# Fitting a nanobody to a glycosyltransferase, side chain by side chain

A tryptophan sits in a loop of the glycosyltransferase family 2 protein from Corallococcus carmarthensis, offering its broad ring to a binder. Beside it lies a helix faced with glycine and alanine, and charged loop residues border the site.

Target sequence: MSNPTPKRPRVSVVIPAFNVERYLGAALASALGQTVEDVEVVVVDDGSTDGTVAVARGQGDARVRVFENERNQGPARTRNVAIEQARGEWIAILDADDWWKQDRLERLLGNRPANDVP

Starting nanobody: QVQLQESGGGLVQAGGSLRLSCKASGIILSSVVTTWYRQAPGKERELVALILPNGRTRTVDSVKGRFTISRDNVQNTVYLEMNNLKPEDTAVYYCNALNMSLKQEYWGQGTQVTVSS

Predicted complex (target, then binder):
Amino acid sequence: MSNPTPKRPRVSVVIPAFNVERYLGAALASALGQTVEDVEVVVVDDGSTDGTVAVARGQGDARVRVFENERNQGPARTRNVAIEQARGEWIAILDADDWWKQDRLERLLGNRPANDVP
Amino acid sequence: QVQLQESGGGLVQAGGSLRLSCKASGIILSSVVTTWYRQAPGKERELVALILPNGRTRTVDSVKGRFTISRDNVQNTVYLEMNNLKPEDTAVYYCNALNMSLKQEYWGQGTQVTVSS
């Protein structure tokens, strides 16, 4: 059984994370459960001291990629690191303490000019 | 006053099954994220499975295909169906309810699950 090279995901869901072990599971579940299935989820941990990294790495879903900053660098830098790692045609940012309804990406893609990123 | 009451734990042989229940009062479980966590002796507490307000679920890789989380909105109860149990599943299992909008979190007291070989 061959494993072809993965195609570029349609959307990269970018999640900057810092000390969000309580919230990140729900955020990830909502991103991975979108009606748009051709996604990757890029979590960048900003030096968390709680179980945030364990939650991110324990998902068992090949679409989740986890990166860790050596130390806390702040939310803007962490978001930019996640954008740099993203491979998707589109980038959507999800706060680690939020969650999306299942059709969020479908609606955004259906209404979106190329230069209109939320 | 929010209360989460777990039940259904106990001693079971490897390969066996248990169903844990988390019955809530003072909070509507279909309006929050409900999560089962577990903590084995000498280990940190870990997320096992969760169910979102819209009913979507996730289970962690180590229990995928063996554990199923579900919710009964009439009984205001979340379940964890645990099948093909292994000694490494031995832990105290905790129910957690989290309102993401209000950032309010509630914990149950935990129920012991012990799997013997």
């Amino acid at each position: 059984m061959s494993n072809p090279t993965p195609k570029r995901p349609r959307v990269s869901v970018v999640i900057p994370a810092f000390n969000v072990e309580r919230y990140l599971g729900a955020a990830l579940a909502s991103a991975l459960g979108q009606t748009v299935e051709d996604v990757e989820v890029v979590v960048v941990d900003d030096g968390s001291t709680d179980g945030t990294v364990a939650v991110a790495r324990g998902q068992g879903d090949a679409r989740v990629r986890v990166f860790e900053n050596e130390r806390n660098q702040g939310p803007a830098r962490t978001r930019n690191v996640a954008i740099e790692q993203a491979r998707g045609e589109w980038i959507a940012i999800l706060d680690a303490d939020d969650w999306w309804k299942q059709d969020r990406l479908e609606r955004l893609l259906g209404n979106r000019p190329a230069n209109d990123v939320p | 006053q929010v209360q989460l009451q777990e039940s259904g734990g106990g001693l079971v042989q490897a390969g066996g099954s248990l169903r844990l229940s988390c019955k809530a009062s003072g909070i509507i479980l279909s309006s929050v994220v409900t999560t089962w966590y577990r903590q084995a002796p000498g280990k940190e507490r870990e997320l096992v499975a969760l169910i979102l307000p819209n009913g979507r679920t996730r289970t962690v890789d180590s229990v995928k295909g063996r554990f199923t989380i579900s919710r009964d909105n009439v009984q205001n109860t979340v379940y964890l169906e645990m099948n093909n149990l292994k000694p490494e599943d031995t832990a105290v299992y905790y129910c957690n309810a989290l309102n993401m909008s209000l950032k309010q979190e509630y914990w149950g007291q935990g129920t012991q699950v012990t799997v013997s070989s």

All structures and outcomes here come from computation, and none has been measured at the bench. Residues are numbered sequentially along each chain, without an antibody numbering scheme.

At the start, the nanobody's CDR2 loop covers the helix and that tryptophan, Trp99, while CDR3 reaches the target's Arg22, Tyr23 and Asp97. Each candidate makes replacements in the working design, the best nanobody so far, and is compared with it.

## 1. Positions 52 and 58

With valine in place of Leu52 and lysine in place of Arg58, the modelled interface deteriorates sharply. In CDR2, Leu52 spans the target's Ala26, Ala29, Ser30 and Trp99, while Arg58 forms a salt bridge with the target's Asp61. The candidate has no reliable predicted placement, and the two effects cannot be separated.

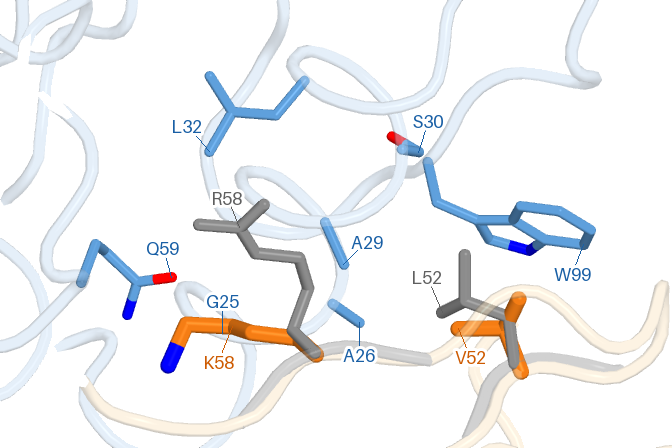
Valine in place of Leu52 and lysine in place of Arg58, overlaid on the earlier pose, with old side chains gray, new ones orange and target residues including Ala29 and Trp99 blue. The close-ups each come from a single predicted structure, whose polar contacts are dashed; a bond that most other predictions lack is treated as absent in the text.

## 2. Position 33

Alanine in place of Val33 makes the modelled interface deteriorate severely. This CDR1 valine rests against the target's Ala26, and without it no convincing arrangement emerges. Alanine is probably too short to fill the space opposite such a small partner.

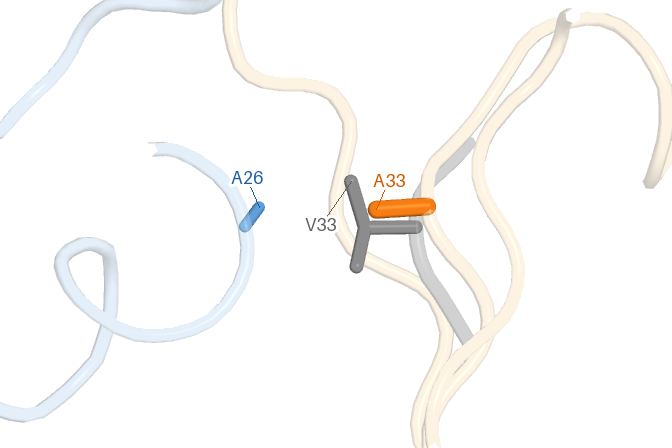
Alanine in place of Val33, beside the target's Ala26.

## 3. Position 103

Given isoleucine in place of Lys103, the modelled interface deteriorates greatly. The CDR3 lysine lies along the target's Tyr23 and pairs its charge with the target's Asp97. The candidate's position is uncertain, but a branched, uncharged side chain plausibly suits this polar edge poorly.

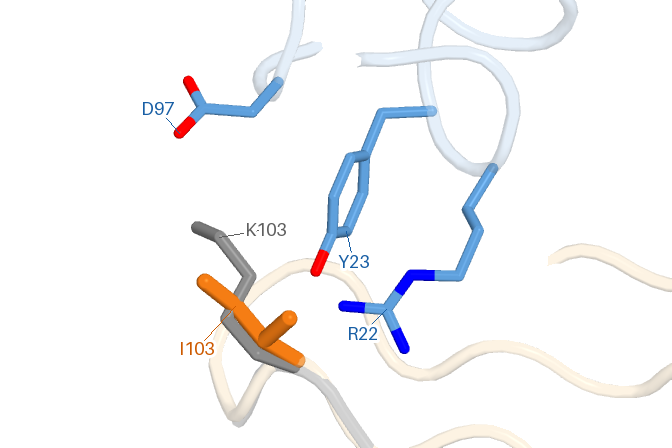
Isoleucine in place of Lys103, overlaid on the earlier pose near the target's Arg22, Tyr23 and Asp97.

## 4. Positions 54 and 100

This candidate has glutamine in place of Asn54 and arginine in place of Met100, and the modelled interface deteriorates steeply. Asn54 in CDR2 touches the target's Trp99 and hydrogen-bonds to its Gln102. Met100 in CDR3 nestles among the target's Tyr23, Ala26, Asp97, Asp98 and Trp99. A bulky charge may not fit there, though with two replacements and no dependable structure this is conjecture.

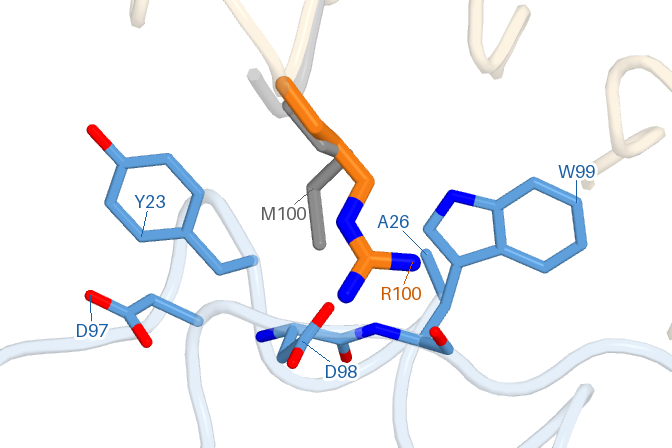
Arginine in place of Met100, overlaid on the earlier pose among target residues including Tyr23, Asp97 and Trp99.

## 5. Positions 52 and 56

With valine in place of Leu52 and isoleucine in place of Arg56, the modelled interface deteriorates heavily. Valine keeps only Ala26 of leucine's four target partners. Isoleucine, also in CDR2, gives up a hydrogen bond to the backbone of the target's Gly33, but still touches that residue and reaches its Gln102. Valine's shorter reach is a likely, though unisolated, cause. The starting nanobody remains the working design.

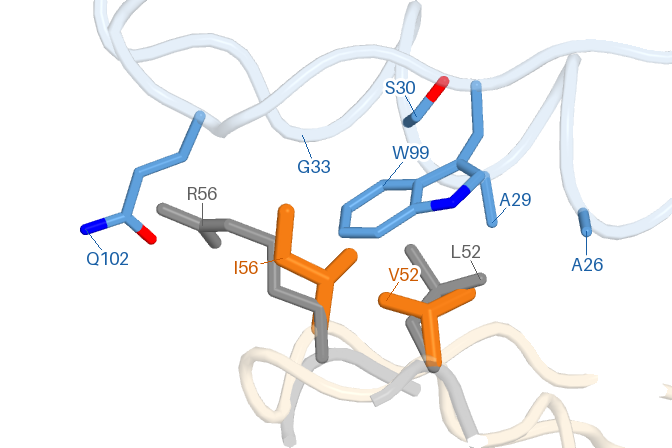
Valine in place of Leu52 and isoleucine in place of Arg56, with target residues including Ala26, Gly33, Trp99 and Gln102.

## 6. Positions 56 and 104

Valine goes in place of Arg56 and arginine in place of Gln104, and the modelled interface improves. Position 56 trades its contacts with the target's Gly33 for packing against its Gln102. Position 104, in CDR3, has no lasting target contact before or after. A compact side chain may suit position 56, but neither replacement can claim the gain alone. Both enter the working design.

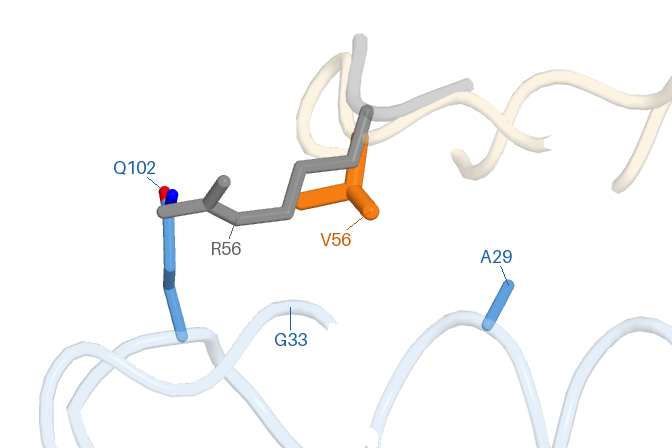
Valine in place of Arg56, near the target's Ala29, Gly33 and Gln102.

## 7. Position 103

Arginine in place of Lys103 leaves the modelled interface essentially unchanged. It reproduces lysine's packing against the target's Tyr23 and Asp97, salt bridge included, as one long, positive side chain might be expected to do for another. The working design keeps lysine.

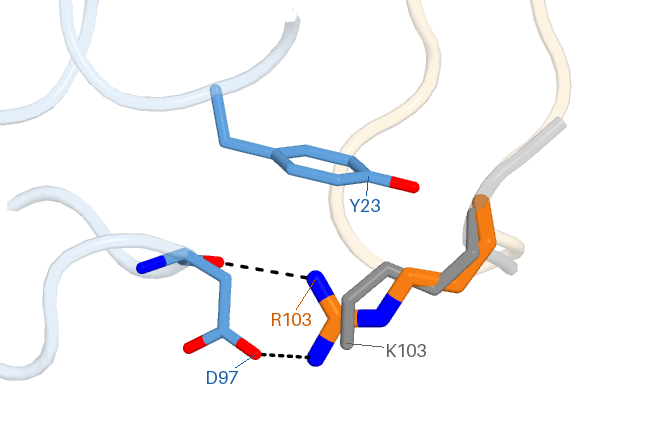
Arginine in place of Lys103, beside the target's Tyr23 and Asp97.

## 8. Positions 58 and 103

When lysine stands in place of Arg58 and glutamate in place of Lys103, the modelled interface deteriorates drastically. Both original residues form salt bridges, and the candidate finds no trustworthy placement. Glutamate would face the target's Asp97 with a like charge, so repulsion is plausible, although the new lysine may contribute too.

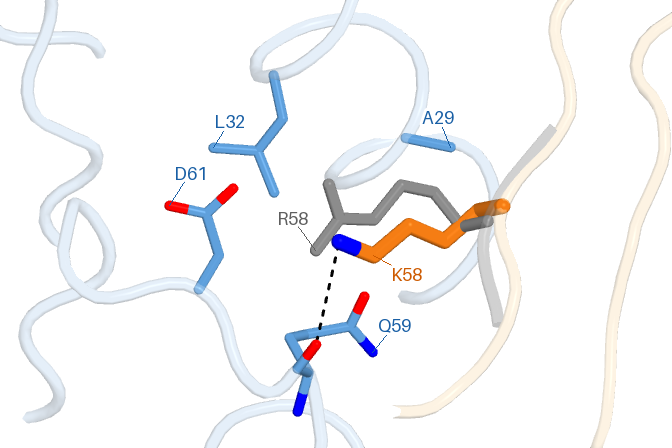
Lysine in place of Arg58, with the target's Ala29, Leu32, Gln59 and Asp61.

## 9. Positions 54 and 98

With isoleucine in place of Asn54 and phenylalanine in place of Leu98, the modelled interface deteriorates sharply. Asn54 leans on the target's Trp99, and Leu98 in CDR3 on its Tyr23. Extra bulk might crowd either ring, but the predicted complex is too uncertain to tell.

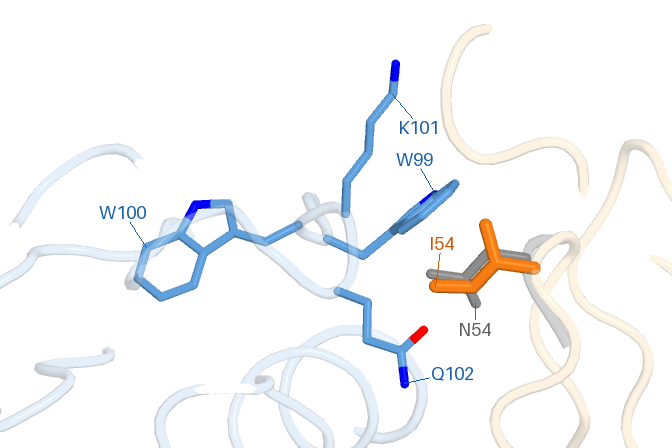
Isoleucine in place of Asn54, beside the target's loop from Trp99 to Gln102.

## 10. Positions 102 and 105

Threonine in place of Leu102 comes with aspartate in place of Glu105, and the modelled interface improves. Within CDR3, position 102 makes no consistent target contact either way, while the shorter aspartate keeps the salt bridge to the target's Arg22. The nanobody's Lys103 gains a backbone hydrogen bond to that arginine and loses its salt bridge to the target's Asp97. The loop may be settling differently, and both replacements are carried forward.

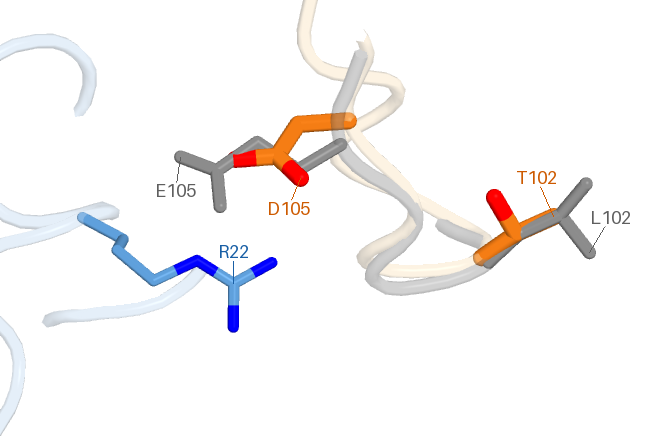
Aspartate in place of Glu105 and threonine in place of Leu102, with the target's Arg22.

## 11. Position 103

Serine in place of Lys103 causes the modelled interface to deteriorate. Serine retains the backbone bond to the target's Arg22 and even adds a hydrogen bond to its Tyr23, but no longer reaches its Asp97. Lysine's length seems useful even without the salt bridge, and it stays.

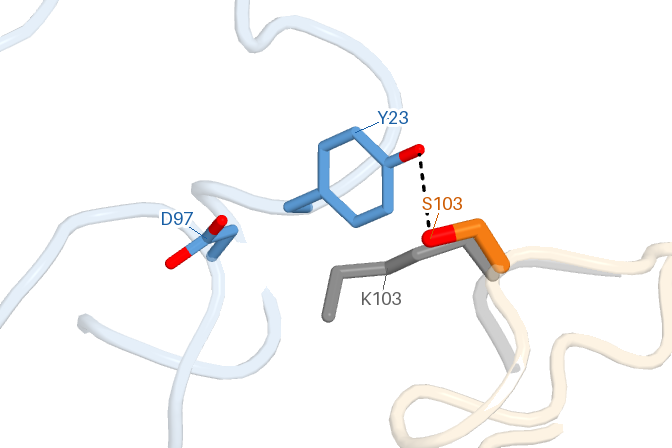
Serine in place of Lys103, near the target's Tyr23 and Asp97.

## 12. Position 50

With tyrosine in place of Leu50, the modelled interface deteriorates severely. This CDR2 leucine sits against the target's Gly25, whereas tyrosine only grazes that glycine and the target's Glu21 and Val55. The nanobody's Leu52 and Pro53 also lose hold of the target's Trp99, suggesting that the ring props the loop away.

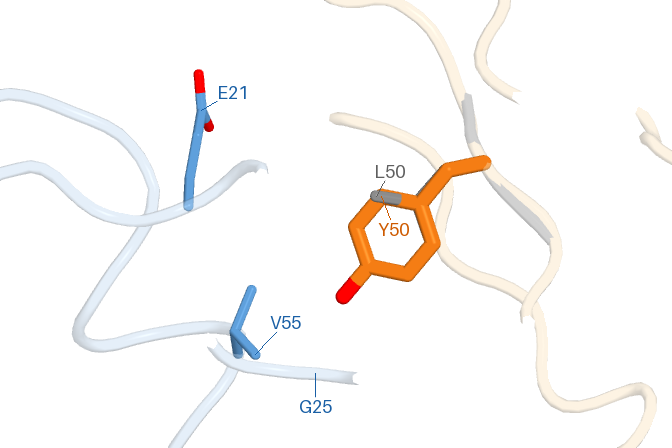
Tyrosine in place of Leu50, with the old binder overlaid on the new pose near the target's Glu21, Gly25 and Val55.

## 13. Positions 33 and 105

Here alanine is in place of Val33 and glutamate in place of Asp105, and the modelled interface deteriorates. Alanine hardly reaches the target's Ala26. Glutamate preserves the salt bridge to the target's Arg22, but the nanobody's Lys103 loses its backbone bond there. CDR2 gains some packing on the helix, apparently too little to compensate, and neither replacement is kept.

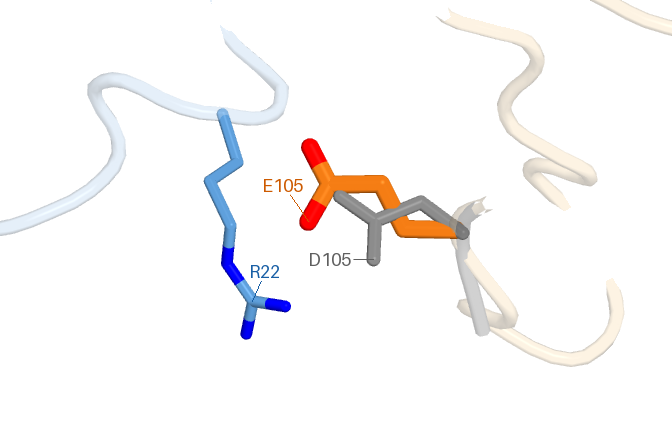
Glutamate in place of Asp105, beside the target's Arg22.

## 14. Positions 54 and 105

Leucine in place of Asn54, paired with glutamine in place of Asp105, makes the modelled interface deteriorate. Leucine stays on the target's Trp99 and adds contact with its Lys101. Neutral glutamine, however, forfeits the salt bridge to the target's Arg22, and the backbone bond from the nanobody's Lys103 goes too. Those losses may outweigh the added packing.

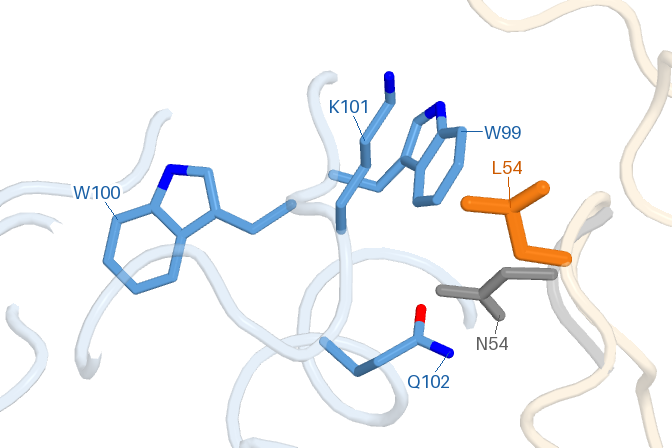
Leucine in place of Asn54, with the target's Trp99, Trp100, Lys101 and Gln102.

## 15. Position 58

With leucine in place of Arg58, the modelled interface improves. Arginine has a salt bridge to the target's Asp61 and a hydrogen bond to its Gln59 backbone, but also lies near its positive Arg63. Leucine gives up those bonds and packs against the target's Leu28, Ala29 and Gln59. Nonpolar packing and relief from repulsion probably repay the loss. Leucine joins the working design.

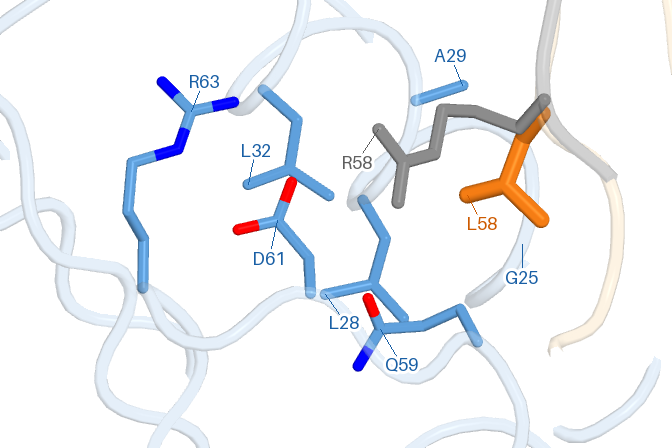
Leucine in place of Arg58, among target residues including Leu28, Ala29, Gln59, Asp61 and Arg63.

## 16. Position 50

Put tryptophan in place of Leu50, and the modelled interface deteriorates greatly. The ring keeps contact with the target's Gly25 and exchanges its Ala26 for its Gln59, while the nanobody's Leu52 and Asn54 come off the target's Trp99. As with tyrosine, bulk here seems to cost packing farther along CDR2.

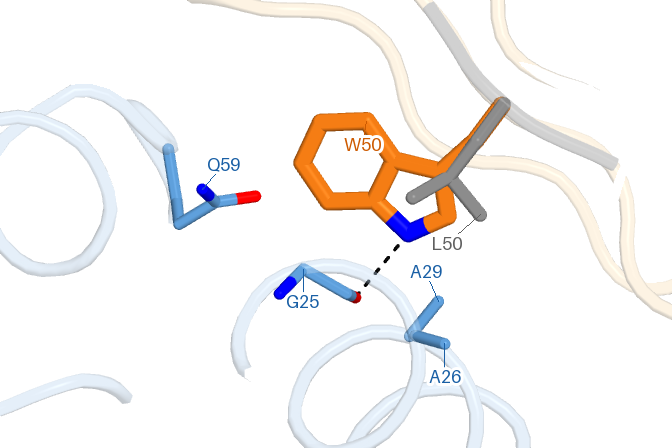
Tryptophan in place of Leu50, near the target's Gly25, Ala26, Ala29 and Gln59.

## 17. Positions 33 and 52

With isoleucine in place of Val33 and glutamate in place of Leu52, the modelled interface deteriorates steeply. Isoleucine still meets the target's Ala26. Glutamate loses that contact but hydrogen-bonds to the backbone of the target's Ser30, and the nanobody's Asn54 slips off the target's Trp99. Burying a charge in a largely nonpolar patch is the likelier problem, though it is not tested alone.

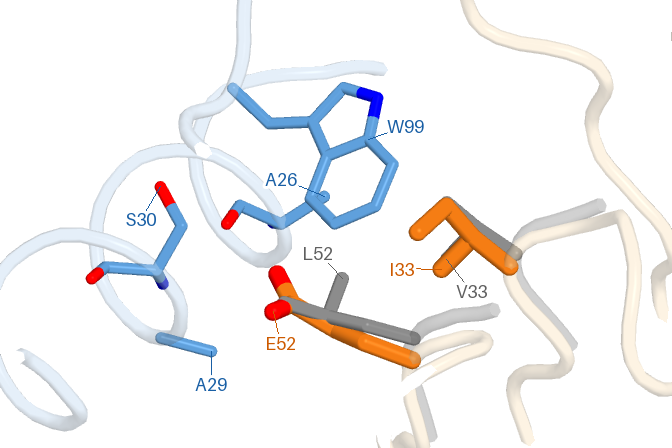
Glutamate in place of Leu52 and isoleucine in place of Val33, with the target's Ala26, Ala29, Ser30 and Trp99.

## What this target wants from a binder

Candidate 15 is the best design overall, with a confidently modelled interface that improves greatly on the start. It carries Val56, Leu58, Thr102, Arg104 and Asp105.

Final nanobody: QVQLQESGGGLVQAGGSLRLSCKASGIILSSVVTTWYRQAPGKERELVALILPNGVTLTVDSVKGRFTISRDNVQNTVYLEMNNLKPEDTAVYYCNALNMSTKRDYWGQGTQVTVSS

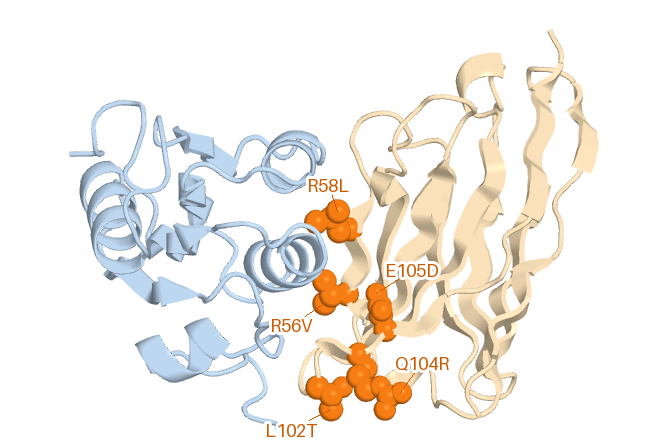
The whole final complex, with the target pale blue, the nanobody pale orange and side chains that differ from the start as orange spheres.

The predictions favor medium-sized nonpolar side chains over the target's helix: the nanobody's Val33, Leu50, Leu52 and Leu58. Its Leu52, Pro53, Asn54 and Met100 gather around the target's Trp99, while its Leu98 and Met100 cover the target's Tyr23. Support for keeping positions 52, 54, 98 and 100, and for valine at 56, comes only from contacts and paired replacements.

At the polar edge, they favor a long, positive side chain at 103, reaching the target's Asp97, and an acid at 105 facing its Arg22. Aspartate appears the better acid, since it accompanies an extra backbone hydrogen bond, although it is never tested alone.

They disfavor large aromatic rings at 50, alanine at 33, and isoleucine or serine at 103. More tentatively, they argue against shortening Leu52 or putting a charge at 52 or 100, where the nanobody spans the gap between the target's helix and its tryptophan.